# Side-chain swaps in a minibinder against bacterial thioredoxin-dependent peroxiredoxin

Target sequence: MSRLAYGQPFPALDVPAVGGGTMSLPDDLAGSYGVILIYRGSWCPYCNAQLAAFSRALDTLSGLGVKVVAFSVDDEDTSAALIAKRRLRFPVGHSVDADKVAATVGAYVSEDPHYLQSTGFILAPDGTVRLAVYSSGAIGRLVADDVVGFIRYLTEHPEVR

Starting binder: QFDYNLFEDYAKRIAKYFIKEALELLKEDDDDDEEKEKWLEILIKAAKEESEELYEFLYEQYQ

This is the structural model for those sequences.
Amino acid sequence: MSRLAYGQPFPALDVPAVGGGTMSLPDDLAGSYGVILIYRGSWCPYCNAQLAAFSRALDTLSGLGVKVVAFSVDDEDTSAALIAKRRLRFPVGHSVDADKVAATVGAYVSEDPHYLQSTGFILAPDGTVRLAVYSSGAIGRLVADDVVGFIRYLTEHPEVR
Amino acid sequence: QFDYNLFEDYAKRIAKYFIKEALELLKEDDDDDEEKEKWLEILIKAAKEESEELYEFLYEQYQ
């Protein structure tokens, strides 16, 4: 399985959504810049910090034409509790199969316990990858303020988009 | 694609940023002492696995 490269279409990925229904990527993000945050689990303090920061930045991101989604292997009740605790204002998926997601997008997997390591993507409005951050460890991941800066740069330089 | 582990100096700056943010949440949350200790154990384990520098940084920030 290979990691996703700049300019590559994001592969189709369906994820159960907290509250019901299906998060269908990249289609749900089409027409906007998209941020996809794969996180380790609600038990992870670094994941909590990241997701809270993206929620705080969401008005700014929305003003720049950016949508955010996140998901993990956590079950629906665990994911819903995280949404409530951190006041997350973007869709959160749950109960993904770590091995299938890793095979699809190239994310690192922890085996014992079994979960996805932090993985982030920024997609263009046409669903192609503009940035991918893969981490084999616990801490490295997309920073909300860096995404804001990156999208502002792309908006100011249309020839790069 | 960008692999976090390929840019050691940038990776250290990001890791320190998230250590500080996670410690701030620990202080702000109204969890009981037992839950905070579990959170802190996870923070410390992750920092130690990354490097001695990050572990020392976490220790300095927590004090």

All structures and outcomes here are computed predictions, and no binding was measured.

## Trial 1: I14->V/W39->F

These swaps are expected to enhance affinity over the starting binder, and both are kept. In helix 1, the smaller V14 still rests on target V143. In helix 2, F39 retains the tryptophan's contacts with target P45 and N48 and adds W43. The smaller ring may fit better, though neither swap is tested alone.

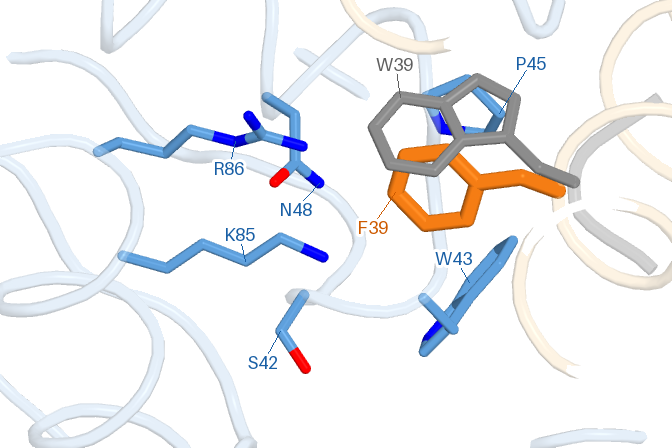
W39->F near target W43, P45 and N48, with the old side chain gray, the new one orange and target residues blue. Only one of the repeated predictions is pictured each time, with dashes for its possible hydrogen bonds; some don't hold up in repeat predictions, and the text doesn't count them.

## Trial 2: A46->P

Predicted binding is stronger, and the proline is carried forward. Like alanine, this helix 2 residue touches target Y46 and I139, but it also reaches A138. Elsewhere, binder Y4 gains target V133, while binder A22 and E50 lose contacts. Proline often strains a helix, but here its nonpolar ring probably fills the space better.

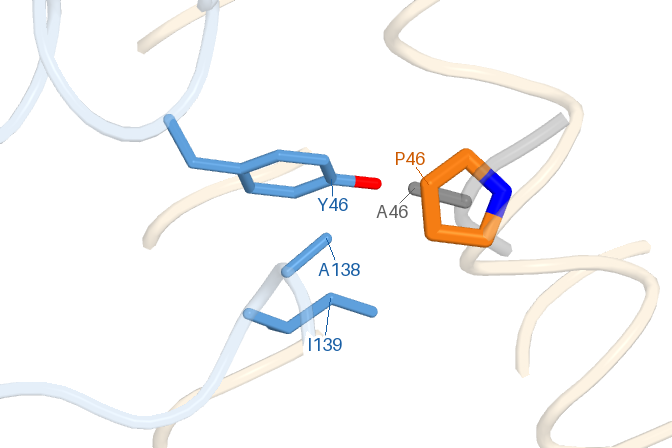
A46->P beside target Y46, A138 and I139.

## Trial 3: A11->L/F18->Y/Q61->E

The combination is predicted to be very harmful and is dropped. In helix 1, L11 reaches target I139, and Y18 adds hydrogen bonds to the backbone of target L142 and A144. Position 61 stays off the interface. The binder shifts, and its Y10 loses a hydrogen bond to target D146, but the contacts do not clearly explain so large a setback.

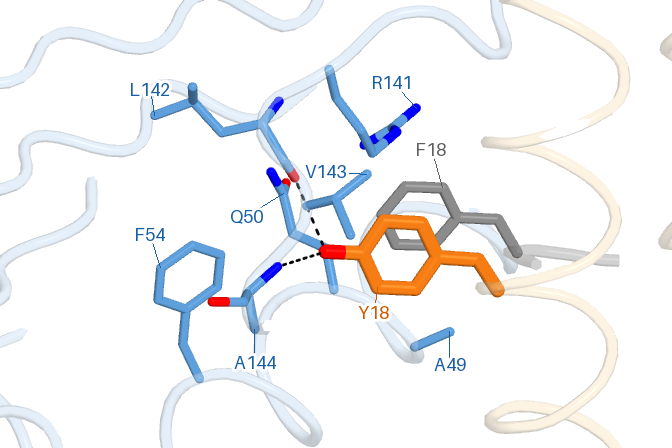
F18->Y among target A49, Q50 and R141 to A144.

## Trial 4: V14->Y/L25->Q

This pair is expected to reduce affinity sharply and is not kept. Y14 hydrogen-bonds to target D146. Q25, later in helix 1, hydrogen-bonds to target N48 and R86 but gives up leucine's contact with A49. The binder moves, and its F18 also leaves A49. The new polar bonds may not repay the disturbed packing.

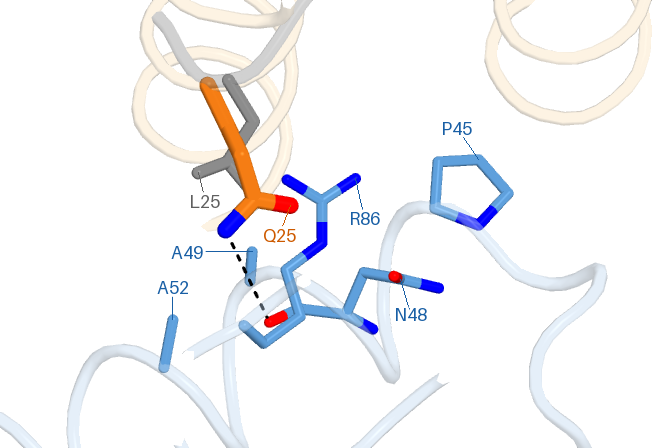
L25->Q near target N48, A49 and R86.

## Trial 5: K16->R/F18->Y/E52->K

Predicted binding strengthens, making this the best design so far. Y18 keeps phenylalanine's contacts with target Y46, A49, Q50, R141 and V143, and its hydroxyl allows a hydrogen bond to the L142 backbone. Binder positions 16 and 52 make no lasting target contact. Y18 is thus the likeliest contributor, although it also featured in the setback of trial 3.

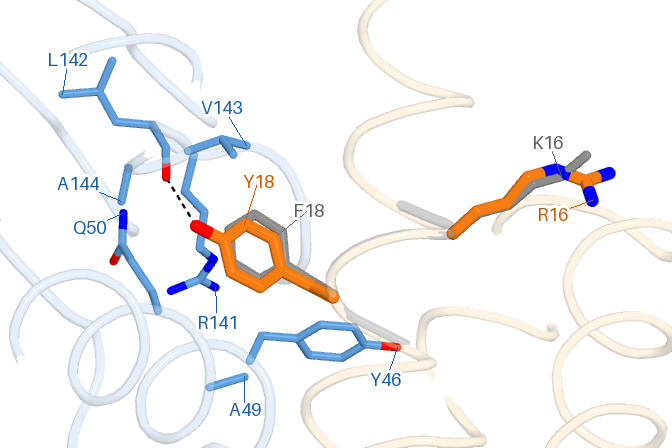
F18->Y and K16->R, with target Y46, Q50, L142 and V143.

## Trial 6: Y10->N/V14->I/L25->H

A steep drop in affinity is expected, so these swaps are discarded. Y10 in helix 1 only grazed target R141, V143 and D146, and the shorter N10 reaches none of them. I14 adds target I139, while H25 keeps leucine's partners. Losing the aromatic ring or making position 25 more polar could matter, but the contacts leave the cause unclear.

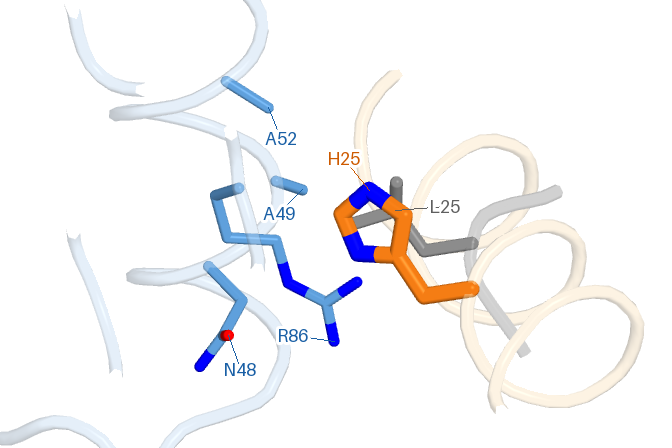
L25->H beside target N48, A49 and R86.

## Trial 7: F7->S/A11->L/E50->L

The set is predicted to be helpful and becomes the best design so far. L11 in helix 1 and L50 in helix 2 both meet target I139, which the residues they replace did not. Binder V14 joins them, plausibly completing a hydrophobic cluster. Loop position 7 remains off the target, while binder L6 gains target S135 and binder Y10 hydrogen-bonds to the target's R141 backbone.

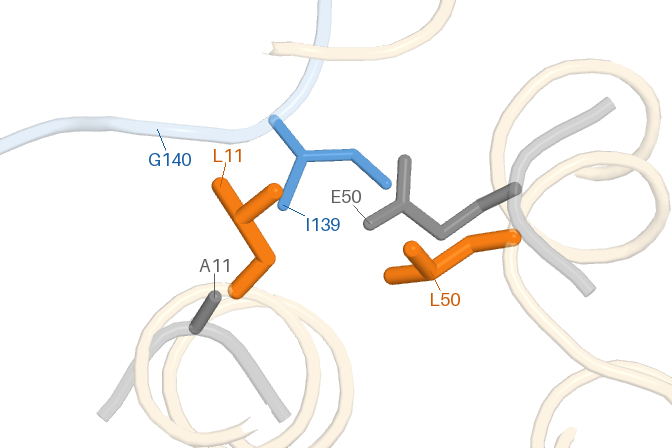
A11->L and E50->L around target I139 and G140.

## Trial 8: E21->R

This swap is predicted to be harmless but offers no gain, so E21 stays. The helix 1 glutamate touched target A49 and formed a salt bridge with R56. Arginine instead puts a positive charge near R56, which suggests that the bridge contributes little.

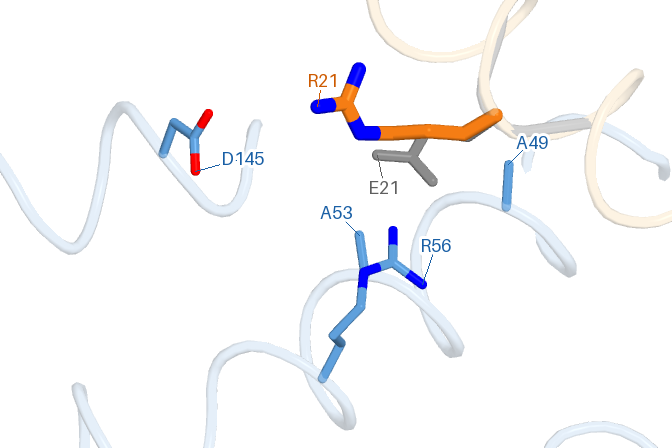
E21->R near target A49 and R56.

## Trial 9: A22->V/F39->L

Predicted binding is much weaker, and the pair is dropped. V22 in helix 1 sits more firmly on target P45, but L39 only brushes W43 and P45, where phenylalanine lay against P45 and N48. Binder I19 and P46 lose target Y46, and binder L50 loses I139. The missing ring, crowding by valine, or both may loosen the interface.

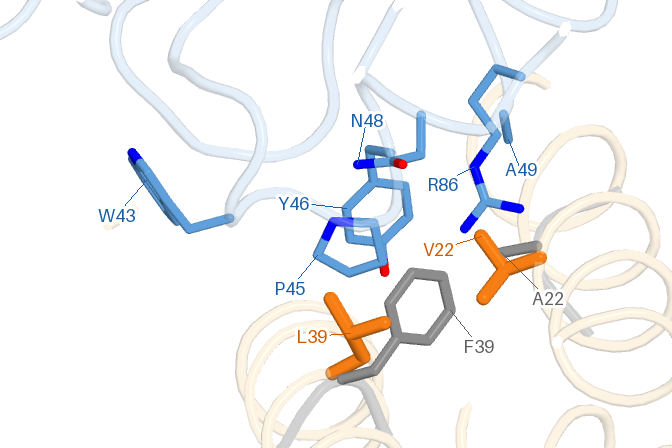
F39->L and A22->V near target W43, P45 and N48.

## Trial 10: A15->E/D31->A

Together these are expected to reduce affinity greatly, and neither is kept. E15 in helix 1 still touches target I139 and hydrogen-bonds to target Y46, but brings a charge into nonpolar surroundings. A31 removes a salt bridge from the binder's loop to target K85. Either change could be costly.

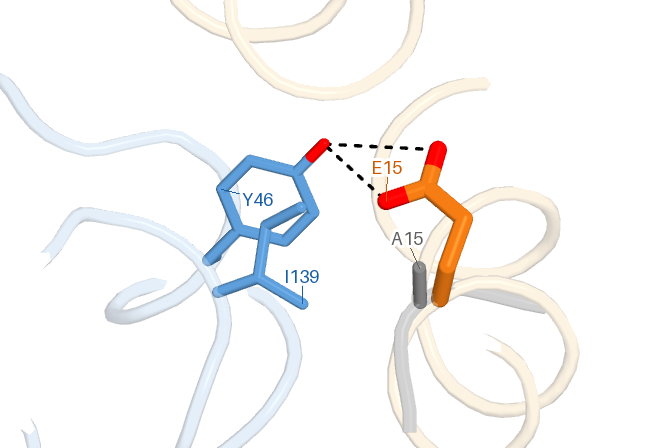
A15->E beside target Y46 and I139.

## Trial 11: V14->I/I42->N/Y55->E

Predicted binding is about the same, so the best design so far stands. I14 covers target I139 and V143 as valine did. N42 in helix 2 keeps target P45 and trades packing on W43 for a hydrogen bond to its backbone, perhaps an even exchange. Position 55 lies off the interface.

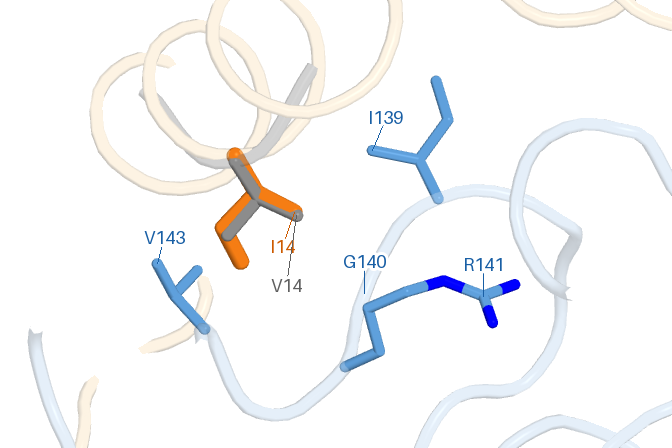
V14->I near target I139 and V143.

## Trial 12: A15->G

Glycine is predicted to be harmless, though it brings no benefit and is not adopted. It has only a faint contact with target I139, and binder L11 loses that residue too. Alanine's methyl group appears dispensable.

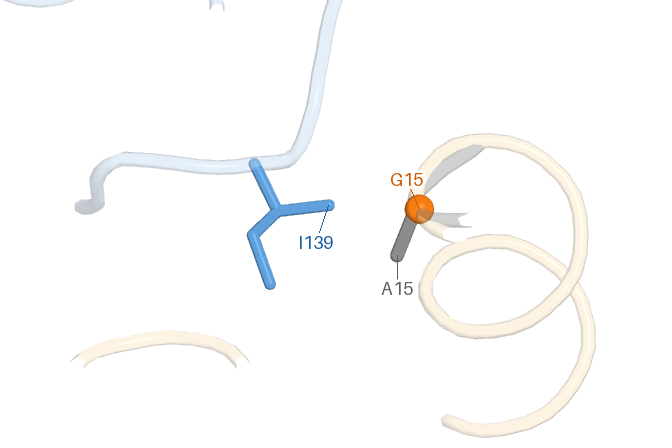
A15->G beside target I139.

## Trial 13: L43->W

The swap is predicted to be highly harmful, and leucine stays. In helix 2, L43 lay against target P45 and Y46, with a backbone hydrogen bond to Y46. Tryptophan keeps P45 but loses Y46, reaching target R40, W43, C44 and A138 instead. Binder V14 and A15 also lose target V143 and I139, respectively. The large ring probably cannot fit without disturbing the interface.

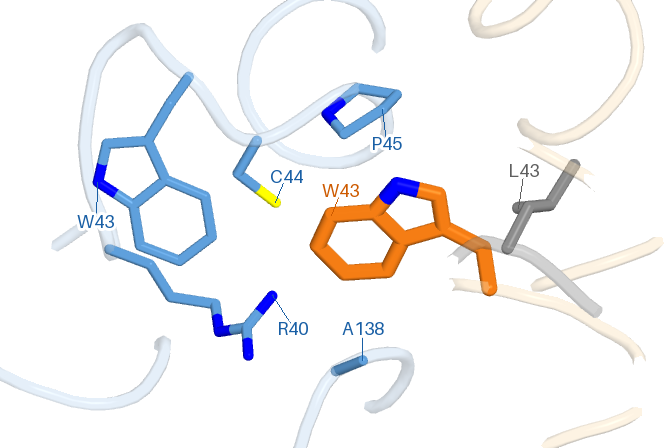
L43->W near target R40, W43, C44, P45 and A138, with the old binder overlaid on the new pose.

## Trial 14: D3->L/N5->Y/F39->H

Predicted binding is far weaker, and all three are discarded. In the binder's N-terminal loop, D3 hydrogen-bonded to target S135 and the backbone of S136, G137, I139 and G140. N5 bonded to target Y134 and S136 and touched Y108. Neither replacement holds the target, and H39 only skims target W43 and P45. Losing the polar network is a likely cause, though position 39 may share the blame.

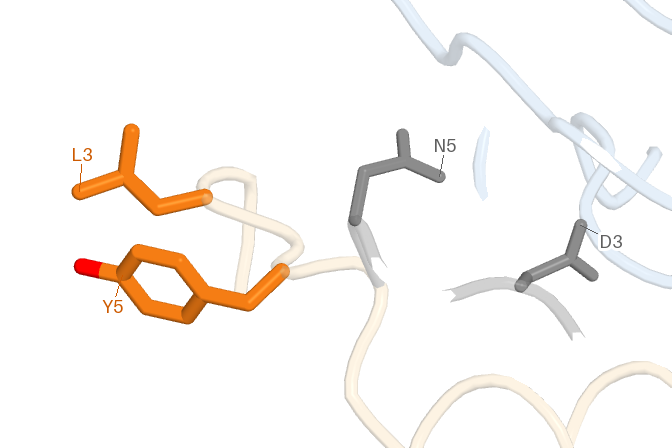
D3->L and N5->Y, with the old binder overlaid on the new pose and no target residue close enough to draw.

## Trial 15: V14->I/D33->E/P46->G

These swaps are expected to reduce affinity and are not carried forward. I14 keeps valine's partners, and position 33 does not touch the target. G46 retains only slight contact with target Y46, A138 and I139. Given trials 2 and 11, losing the proline ring is the likeliest explanation.

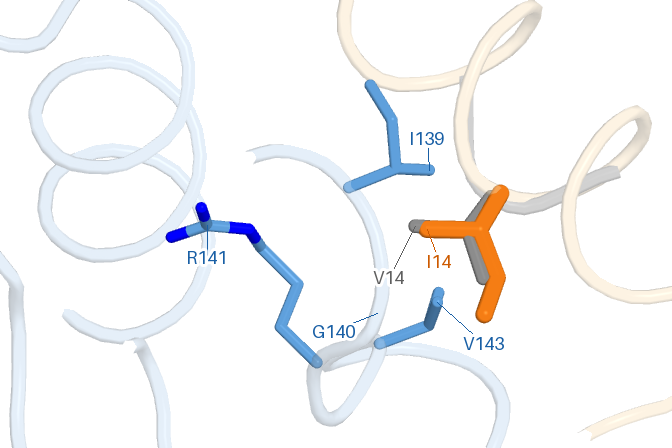
V14->I beside target I139 and V143.

## Trial 16: L11->D/A15->S/L50->A

The trio is predicted to be severely harmful and is dropped. All three original residues touched target I139. D11 and A50 leave it, S15 scarcely reaches it, and the binder shifts, with its V14 losing I139 too. This supports a role for the hydrophobic cluster as a whole.

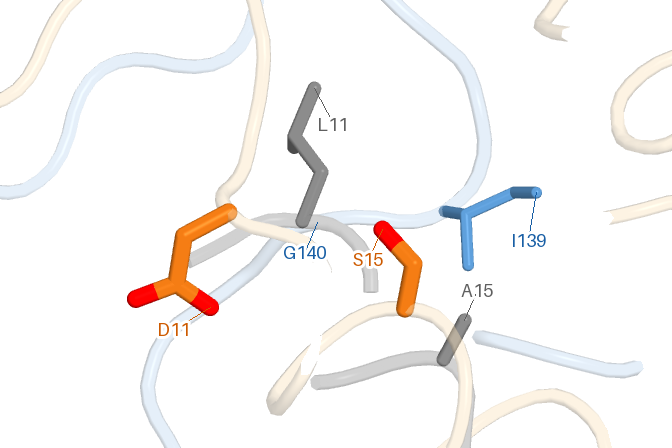
L11->D and A15->S near target I139 and G140.

## Trial 17: Y4->R

Little change in affinity is expected, so Y4 remains. The loop tyrosine only brushed target S136, and R4 hydrogen-bonds to it through the binder's backbone. The side chain here seems to matter little.

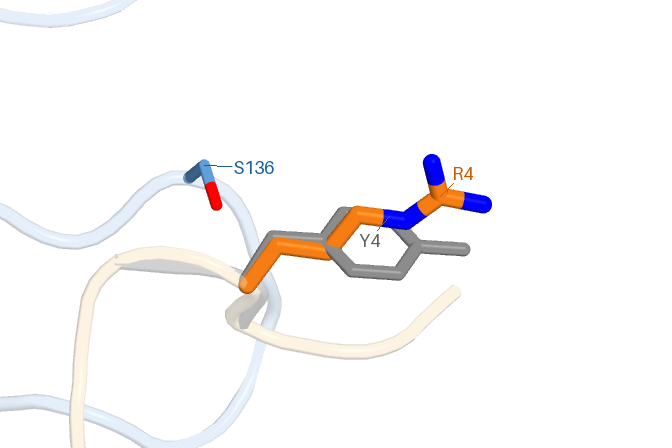
Y4->R beside target S136.

## Trial 18: R13->H/Y18->I

Predicted binding weakens, and the pair is not kept. In helix 1, H13 turns a salt bridge with target D146 into a hydrogen bond. I18 keeps tyrosine's packing and adds target Y46, but cannot hydrogen-bond to the L142 and A144 backbone. Binder Y17 also loses its bond to target D145. These weakened polar links may explain the decline.

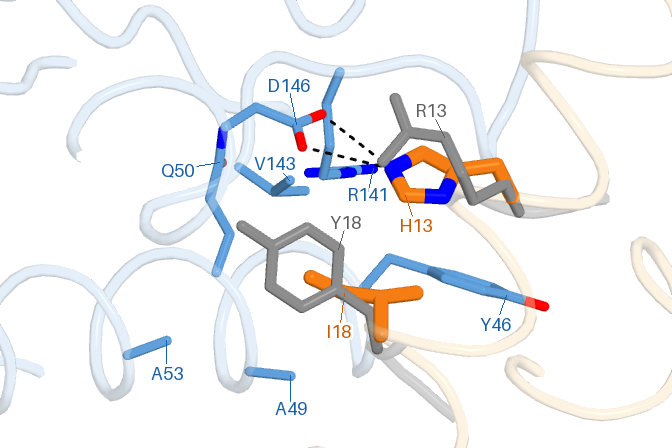
Y18->I and R13->H near target Q50, R141, V143 and D146.

## The resulting design

The best design overall comes from trial 7 and carries F7->S/A11->L/I14->V/K16->R/F18->Y/W39->F/A46->P/E50->L/E52->K. Its predicted binding is far stronger than the starting binder's, and its interface is modelled with confidence.

Final binder: QFDYNLSEDYLKRVARYYIKEALELLKEDDDDDEEKEKFLEILIKPAKELSKELYEFLYEQYQ

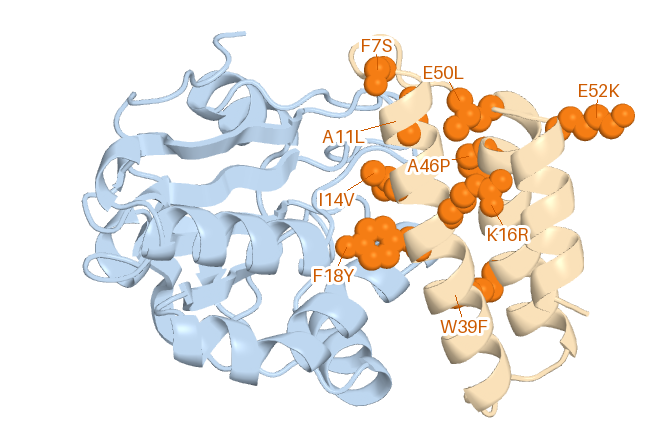
The final complex, with the target pale blue, the binder pale orange and side chains that differ from the start as orange spheres.

## What this target wants

The predictions favor close nonpolar packing on two target patches. Around I139 and V143, they favor leucines at binder positions 11 and 50, valine or isoleucine at 14, and alanine or glycine at 15. Around target P45 and Y46, they favor binder F39, L43 and P46. The proline is the only gain shown by a single swap.

The favored polar contacts come from binder D3 and N5 on the target's Y134 to G140 stretch, and from Y18 on the L142 and A144 backbone. Binder Y10, R13, L25 and D31 are also worth keeping, though each was only changed alongside other residues. Positions 4, 21 and 42 appear tolerant.

The predictions argue against tryptophan at binder position 43 and, from combined swaps, against losing phenylalanine at 39, placing acidic residues beside target I139, or putting bulky hydrophobic residues at 3 and 5.